# Designing a minibinder for a Galdieria cytoplasmic protein

The target is a cytoplasmic protein from Galdieria, or possibly one domain of it.

Target sequence: MSQSDLILNIRLIKSFEYRNIKYLLLKNVSPSTTGKELKELIDNKIRSQPNLASFLNCAFDTIKVYTLSDQSFKDQSLVINFDHEDWIIGDSETLESKGVSNGAEISYFNMEQYQNFKKNPVTKW

Starting binder: GREERRERLAYLLEEIENDAIDLPDSEEELAVSVRVFFRFKSLAEAREFIRFPGVRPFFAALASGLANASPAERERRKREILAIGRELLAQ

Here is the predicted structure of the unmutated complex.
């Protein structure tokens, strides 16, 4: 049995333009976890931590791989990678089906904000 | 390069100061965090970097775990981590 539970770095993106990001560690995540289930795990972690209260009303709806553990990006943007639209994880798709392995980075954000930022990717700070 | 790693360390310290990251509680979590914040291609490369003598005290402090720490202990440990990291940047 070579498959083990994952440790993931989750990037909660409240604002793309102002780079309002918090970084969570999720441990004990099954590779068979779906995008829907991962969102539930993240939402539960947000609710459980008082220092994340400002993130409860961000309308997060989309998860997208930022980096895979066996790859690194030299992307100068520290907010999000626009080039890998196929790295958005659908609600029924498993982490392993998208190539997610131990140590991967996954962004959690609002799709409308993402699309607006993609049109004009200039940070304000 | 050395300058890139200094930039990555500075960014990490800024995020720690702003309470913007979970701190690792184990060697495995530390490797994930180091890979992420220093942009290594693999966990193996991150583990090699963690062992460099010049950065070792910083990563030892970073991974000292806060799972059972009181709020006062968390703040004290955060300040210690920042102090060590800032001294490292000054070199």
């Amino acid at each position: 049995m070579s498959q083990s539970d994952l440790i993931l770095n989750i990037r909660l993106i409240k604002s793309f333009e102002y780079r309002n990001i918090k970084y969570l560690l999720l441990k004990n995540v099954s590779p068979s976890t779906t995008g829907k289930e991962l969102k539930e795990l993240i939402d539960n972690k947000i609710r459980s931590q008082p220092n994340l209260a400002s993130f409860l009303n961000c309308a997060f709806d989309t998860i997208k791989v930022y980096t895979l553990s066996d790859q690194s990006f030299k992307d100068q943007s520290l907010v999000i990678n626009f080039d890998h639209e196929d790295w958005i994880i659908g609600d029924s798709e498993t982490l392993e089906s998208k190539g997610v392995s131990n140590g991967a980075e996954i962004s959690y954000f609002n799709m409308e904000q993402y699309q607006n930022f993609k049109k004009n990717p200039v940070t304000k700070w | 390069g050395r300058e890139e790693r200094r930039e990555r360390l500075a960014y990490l310290l800024e995020e720690i100061e702003n309470d913007a990251i979970d701190l690792p509680d184990s060697e495995e979590e530390l490797a994930v965090s180091v890979r992420v914040f220093f942009r290594f291609k693999s966990l193996a490369e991150a583990r090699e970097f963690i062992r460099f003598p010049g950065v070792r005290p910083f990563f030892a402090a970073l991974a000292s775990g806060l799972a059972n720490a009181s709020p006062a202990e968390r703040e004290r440990r955060k300040r210690e981590i920042l102090a060590i990291g800032r001294e490292l940047l000054a070199q």

All structures and binding effects here come from computation, and none has been measured.

## Serine in place of Arg39

The starting binder is our reference, the design to beat. Its loop residue Arg39 forms a salt bridge with the target's Glu105. Can serine stand in?

Result: The swap is predicted to impair binding. Ser39 makes no lasting contact, probably because it is too short and lacks the positive charge that suits glutamate.

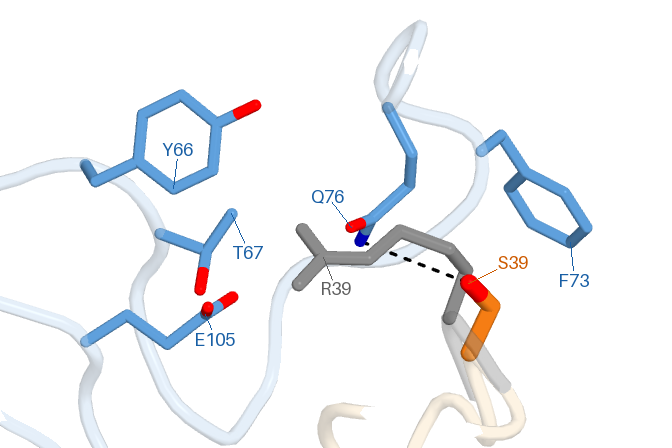
Serine in place of Arg39 near the target's Phe73 and Glu105, with the old side chain gray, the new one orange and target residues blue. These views use one predicted model apiece and draw its polar contacts as dashes; the discussion ignores those that don't recur across predictions.

## Alanine in place of Leu23, lysine in place of Glu29

The binder's loop residue Leu23 grazes the target's Leu25. Glu29, in binder helix 2, rests on the target's Ile7 and forms a salt bridge with its Lys27. What happens when both change?

Result: The pair is predicted to impair binding severely, with no reliable bound structure. Lysine facing lysine could repel, though either swap may be responsible.

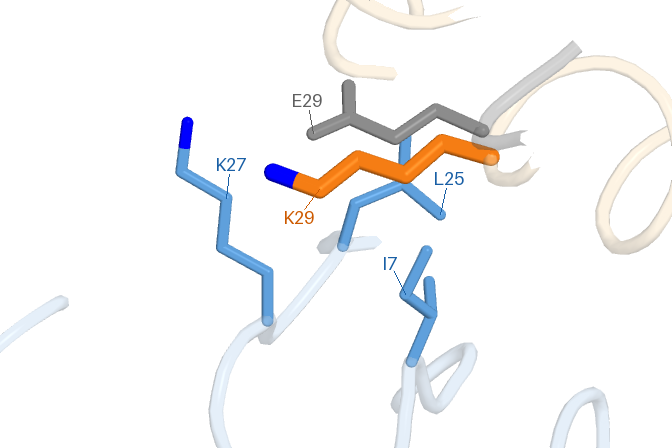
Lysine in place of Glu29, overlaid on the reference pose, with the target's Ile7, Leu25 and Lys27.

## Valine in place of Arg8, methionine in place of Leu23

Arg8, in binder helix 1, has no lasting target contact, and Leu23 only brushes the target's Leu25. Do such peripheral positions matter?

Result: Together the swaps are predicted to impair binding greatly. Neither new residue holds the target. Salt bridges appear elsewhere, but the binder's Tyr11, Ala20 and Ile21 lose their contacts with the target's Tyr23, suggesting that the loop has shifted.

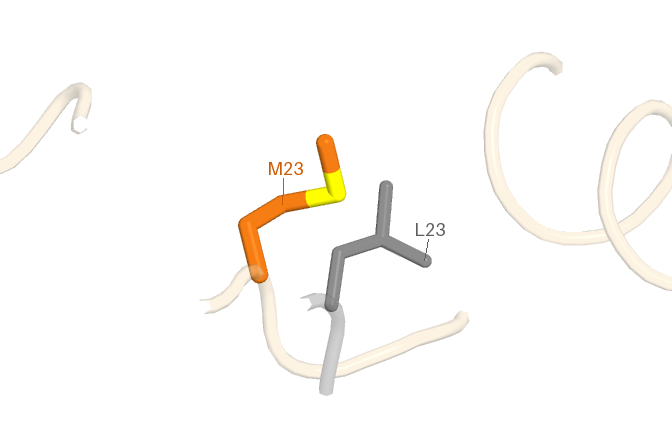
Methionine in place of Leu23, with no target residue close enough to draw.

## Phenylalanine in place of Ser33

Ser33, in binder helix 2, just reaches the target's Leu25. What would an aromatic ring do here?

Result: This variant is predicted to impair binding sharply, and its placement is uncertain. There may be too little room for a ring.

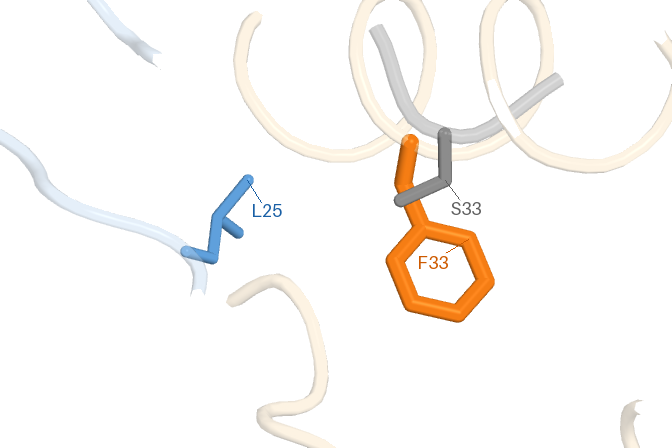
Phenylalanine in place of Ser33, beside the target's Leu25.

## Phenylalanine in place of Leu23, leucine in place of Glu28

The binder's Leu23 skims the target's Leu25, while Glu28, in helix 2, lies against the target's Ile7 and hydrogen-bonds to its Asn102. How do these hydrophobic replacements fare?

Result: They are predicted to impair binding heavily, and no dependable pose emerges. Leucine cannot make glutamate's hydrogen bond, but the ring at 23 may also contribute.

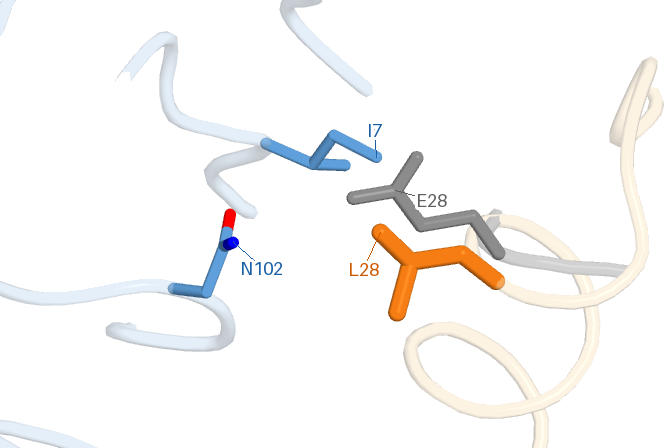
Leucine in place of Glu28, with the target's Ile7 and Asn102.

## Alanine in place of Glu29, glutamine in place of Arg35

The binder's Glu29 contacts the target's Ile7 and Lys27. Arg35, also in helix 2, hydrogen-bonds to the target's Thr67 and to its backbone at Leu68, Ser69, Gln71 and Gly103. Can neutral residues do these jobs?

Result: The combination is predicted to impair binding badly, leaving the complex uncertain. Alanine cannot form a salt bridge and glutamine has less reach than arginine, so both are plausible causes.

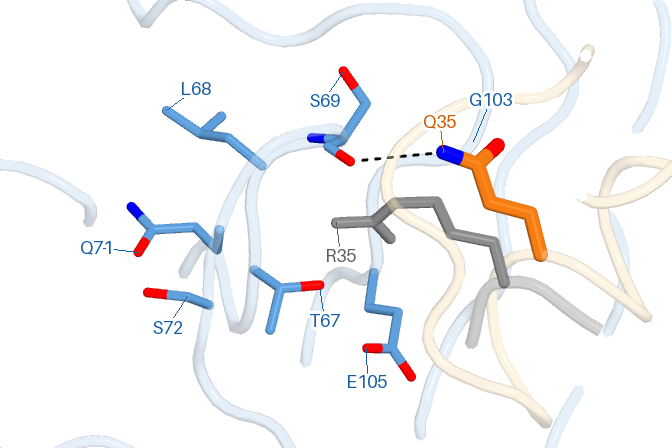
Glutamine in place of Arg35, with the target's Thr67, Leu68, Ser69, Gln71 and Gly103.

## Glutamate in place of Asp22

The binder's loop residue Asp22 lies along a target strand, hydrogen-bonding to the backbone of Tyr23 and Leu25 and resting against Leu24 and Leu25. It also forms a salt bridge with the target's Lys45. Does one extra carbon matter?

Result: The swap is predicted to improve binding, and this variant becomes the reference. Glu22 keeps the same partners, so the contacts do not explain the gain. The longer side chain may reach the target's Lys45 more comfortably.

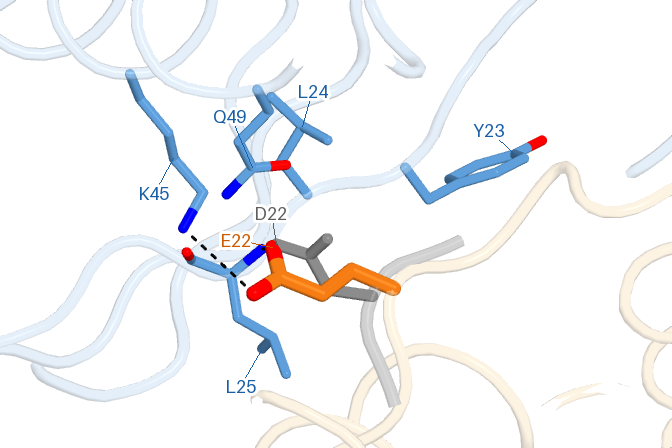
Glutamate in place of Asp22, with the target's Tyr23, Leu24, Leu25 and Lys45.

## Methionine in place of Leu23, arginine in place of Glu28

In the Glu22 reference, the binder's Leu23 grazes the target's Leu25, and Glu28 rests on its Ile7. What follows from a flexible side chain and a reversed charge?

Result: This pair is predicted to impair binding greatly, with no trustworthy pose. Methionine at 23 also featured in an earlier setback, so the charge reversal cannot be singled out.

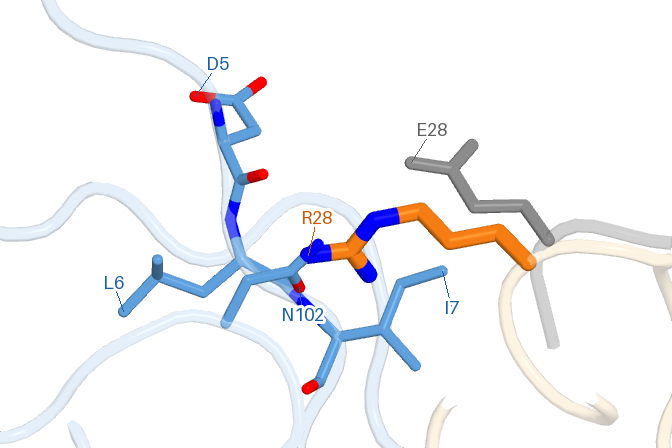
Arginine in place of Glu28, overlaid on the reference pose, with the target's Ile7 and Asn102.

## Leucine in place of Phe40, proline in place of Lys41

Neither of these binder loop residues touches the target consistently. Will reshaping the loop make a difference?

Result: Binding is predicted to stay about the same, and the reference stands. Leu40 brushes the target's Phe73 and Pro41 its Ser69, contacts apparently too light to matter.

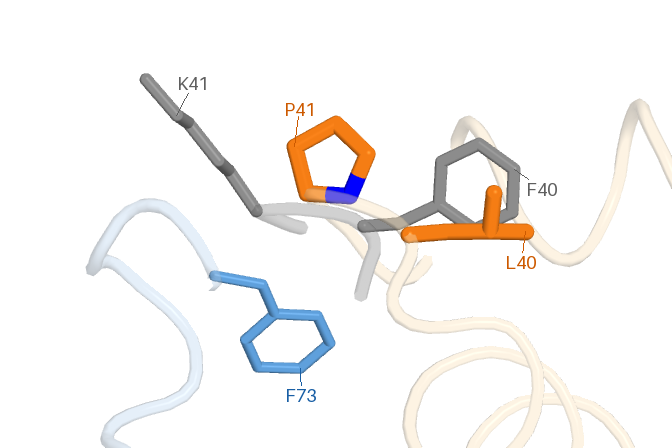
Leucine in place of Phe40 and proline in place of Lys41, near the target's Phe73.

## Alanine in place of Glu28

The binder's Glu28 leans on the target's Ile7. Is a methyl group enough?

Result: On its own, this swap is predicted to impair binding strongly. Ala28 hardly reaches that isoleucine, and the binder's Glu22 stops packing against the target's Leu25. Since the leucine and arginine variants also suffered, glutamate's length and charge may both count.

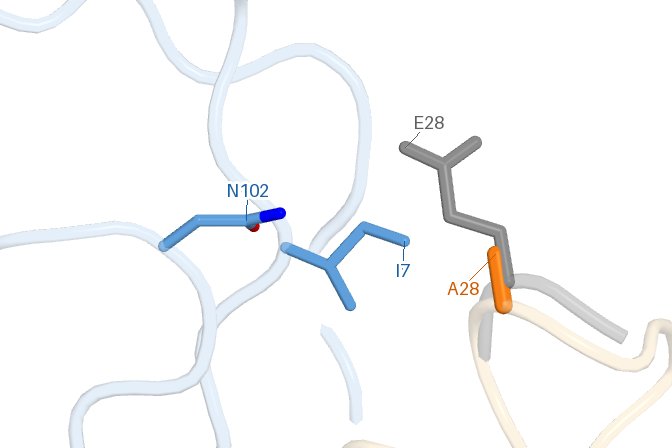
Alanine in place of Glu28, with the target's Ile7 and Asn102.

## Glycine in place of Asn68

Asn68 sits in a binder loop without lasting target contacts. What does removing its side chain do?

Result: The swap is predicted to leave binding essentially unchanged and is not kept. Gly68 also stays clear of the target, which probably explains the indifference.

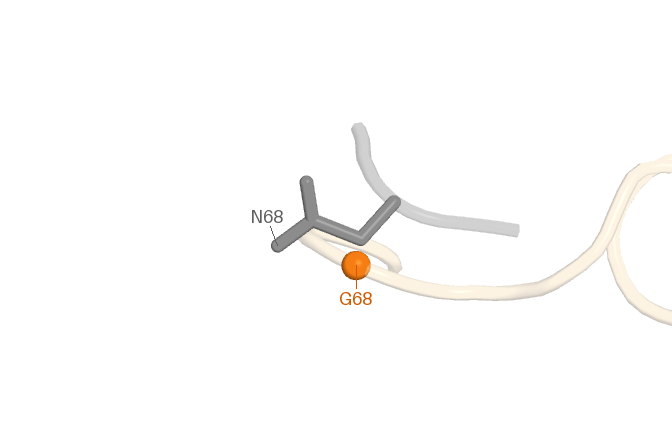
Glycine in place of Asn68, with no target residue close enough to draw.

## Isoleucine in place of Val36

Val36, in binder helix 2, nestles against the target's Asn9 and Glu105. What does one more carbon do here?

Result: It is predicted to impair binding substantially. Ile36 keeps both partners, but the binder's Glu29 loses the target's Ile7, and its Leu43 loses the target's Asn102. The added bulk may lever the helix away.

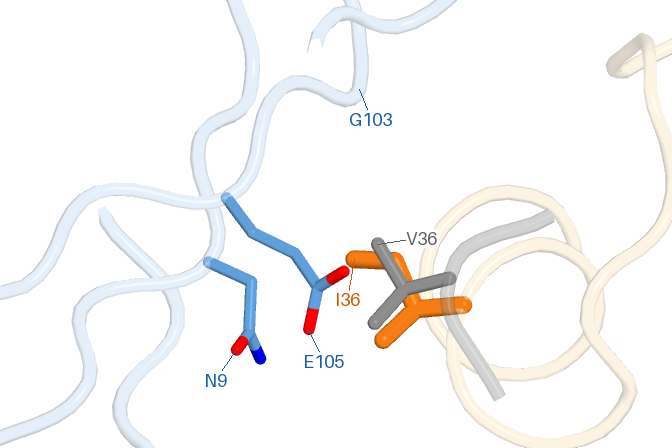
Isoleucine in place of Val36, with the target's Asn9, Gly103 and Glu105.

## Phenylalanine in place of Arg8, tyrosine in place of Glu29

In the current reference, the binder's Arg8 rests on the target's Gln76, and Glu29 meets its Ile7 and Lys27. Do aromatic rings suit these sites?

Result: The two are predicted to impair binding severely, and the pose is unreliable. Losing the salt bridge to the target's Lys27 is one possible cause, though neither swap is isolated.

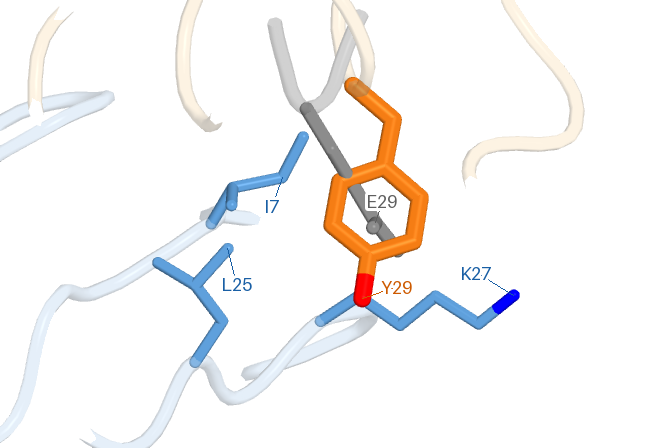
Tyrosine in place of Glu29, with the target's Ile7, Leu25 and Lys27.

## Threonine in place of Ile21, arginine in place of Glu29

The binder's loop residue Ile21 lies against the target's Tyr23, while Glu29 touches its Ile7 and pairs with its Lys27. How does this combination behave?

Result: Without yielding a dependable complex, it is predicted to impair binding greatly. Threonine offers less hydrophobic surface, and arginine brings positive charge toward a lysine. Either could hurt.

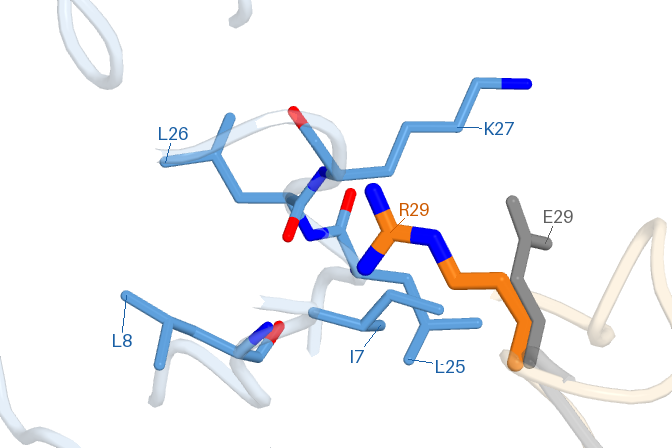
Arginine in place of Glu29, overlaid on the reference pose, with the target's Ile7, Leu25 and Lys27.

## Glycine in place of Ala20, arginine in place of Ile21

The binder's Ala20 makes a backbone-to-backbone hydrogen bond with the target's Tyr23, on which Ile21 also rests. What happens when these neighbors change together?

Result: The variant is predicted to impair binding sharply. Arg21 still meets the tyrosine, but Gly20 loses the hydrogen bond, and the binder's Tyr11 and Phe37 lose the tyrosine too. Glycine's flexibility may loosen the loop, although arginine could share the blame.

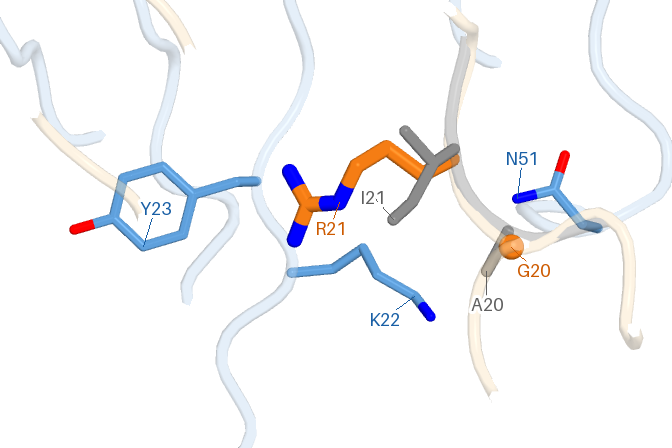
Glycine in place of Ala20 and arginine in place of Ile21, with the old binder overlaid on the new pose and the target's Lys22, Tyr23 and Asn51.

## Histidine in place of Glu7, asparagine in place of Ser33

Glu7, in binder helix 1, has no regular target partner, and Ser33 brushes the target's Leu25. What does modest growth at 33 bring, alongside histidine?

Result: These swaps are predicted to impair binding. His7 makes no lasting contact, while the binder's Asn33, Glu29 and Val32 now press on the target's Leu25. Those gains do not explain the setback, though with the phenylalanine variant it hints that 33 should stay small.

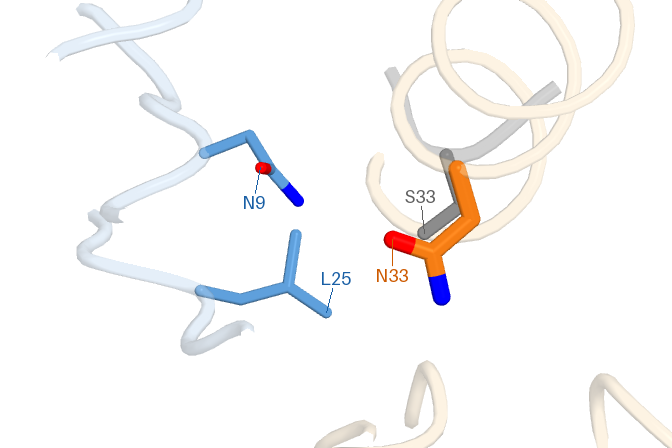
Asparagine in place of Ser33, with the target's Asn9 and Leu25.

## Isoleucine in place of Glu22, threonine in place of Arg35

The binder's Glu22 engages the target's strand from Tyr23 to Leu25 and its Lys45. Arg35 hydrogen-bonds to the backbone of the target's Gly103. Can shorter, branched residues serve?

Result: They are predicted to impair binding heavily, with no credible pose. Isoleucine cannot pair with lysine, and threonine probably falls short of the target's backbone, but their effects cannot be separated.

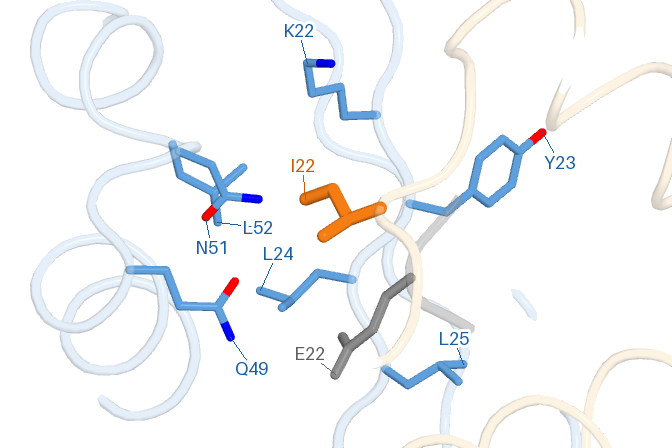
Isoleucine in place of Glu22, with the target's Tyr23, Leu24 and Leu25.

## Arginine in place of Asn18, arginine in place of Pro57

Asn18, in binder helix 1, and Pro57, in helix 4, both lack lasting target contacts. What do two added positive charges do?

Result: The pair is predicted to improve binding and becomes the reference. Arg57 has no steady partner, and Arg18 sits near the target's Arg19, a like charge, so their own contacts do not explain the gain. It may be indirect: the binder's Glu29 now rests on the target's Leu25, and its Lys41 gains a backbone hydrogen bond with the target's Asp70. Neither swap can be credited alone.

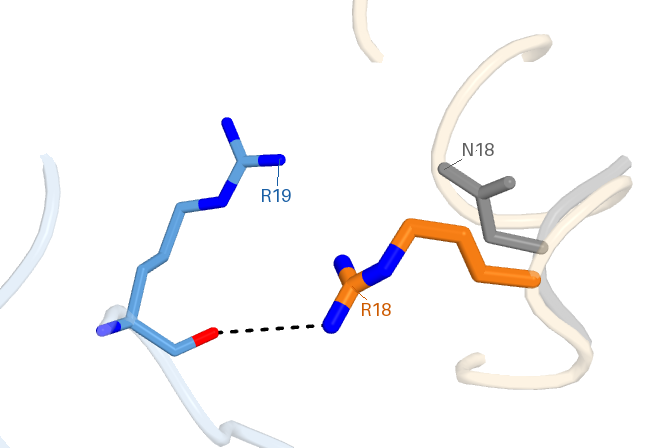
Arginine in place of Asn18, near the target's Arg19.

## Arginine in place of Leu23, valine in place of Lys41

The binder's Leu23 grazes the target's Leu25, and Lys41 now bonds backbone to backbone with its Asp70. How do these two loop swaps fare?

Result: They are predicted to impair binding severely, and the bound arrangement is uncertain. Position 41 tolerated proline in an earlier reference, which points tentatively to arginine at 23.

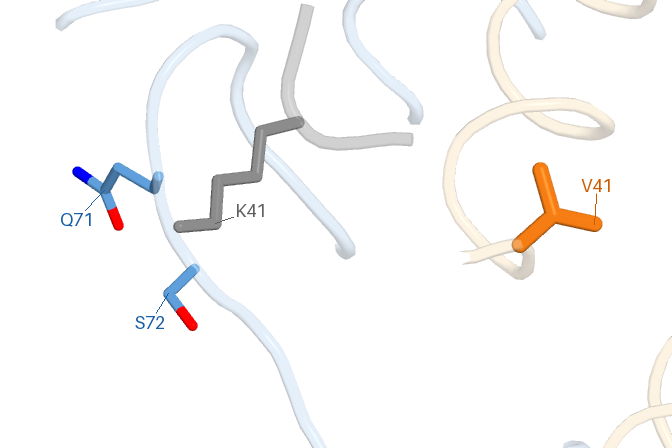
Valine in place of Lys41, overlaid on the reference pose, with the target's Gln71 and Ser72.

## The best design

The best design carries glutamate in place of Asp22 and arginines in place of Asn18 and Pro57. It is predicted to improve binding greatly over the start, with a confidently modelled interface.

Final binder: GREERRERLAYLLEEIERDAIELPDSEEELAVSVRVFFRFKSLAEAREFIRFPGVRRFFAALASGLANASPAERERRKREILAIGRELLAQ

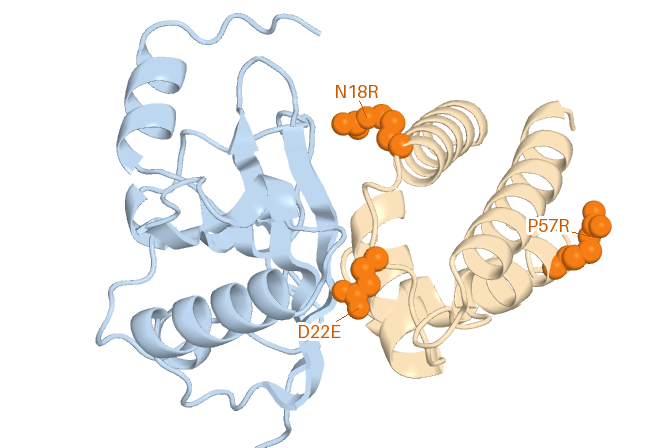
The final complex, with the target pale blue, the binder pale orange and the changed side chains as orange spheres.

## What this target wants from a binder

The predictions favor a binder loop whose backbone pairs with the target's strand at Tyr23, with the binder's Tyr11, Ile21 and Phe37 gathered around that tyrosine. Glutamate at binder position 22 is preferred to aspartate opposite the target's Lys45.

Along binder helix 2, they favor glutamate at 28 and 29, the latter facing the target's Lys27, and compact side chains at Val32, Ser33 and Val36. The binder's Arg35 supplies hydrogen bonds to the target's Thr67 and Gly103, and Arg39 supplies a positive partner for its Glu105. The arginines at 18 and 57 are favored as a pair, for unclear reasons.

They disfavor added bulk at binder positions 33 and 36, alanine at 28 and serine at 39. Ala20, Ile21, Leu23, Glu29 and Arg35 also look best retained, although each changed only alongside another swap. Binder positions 40, 41 and 68 appear more forgiving, but their swaps brought no predicted gain.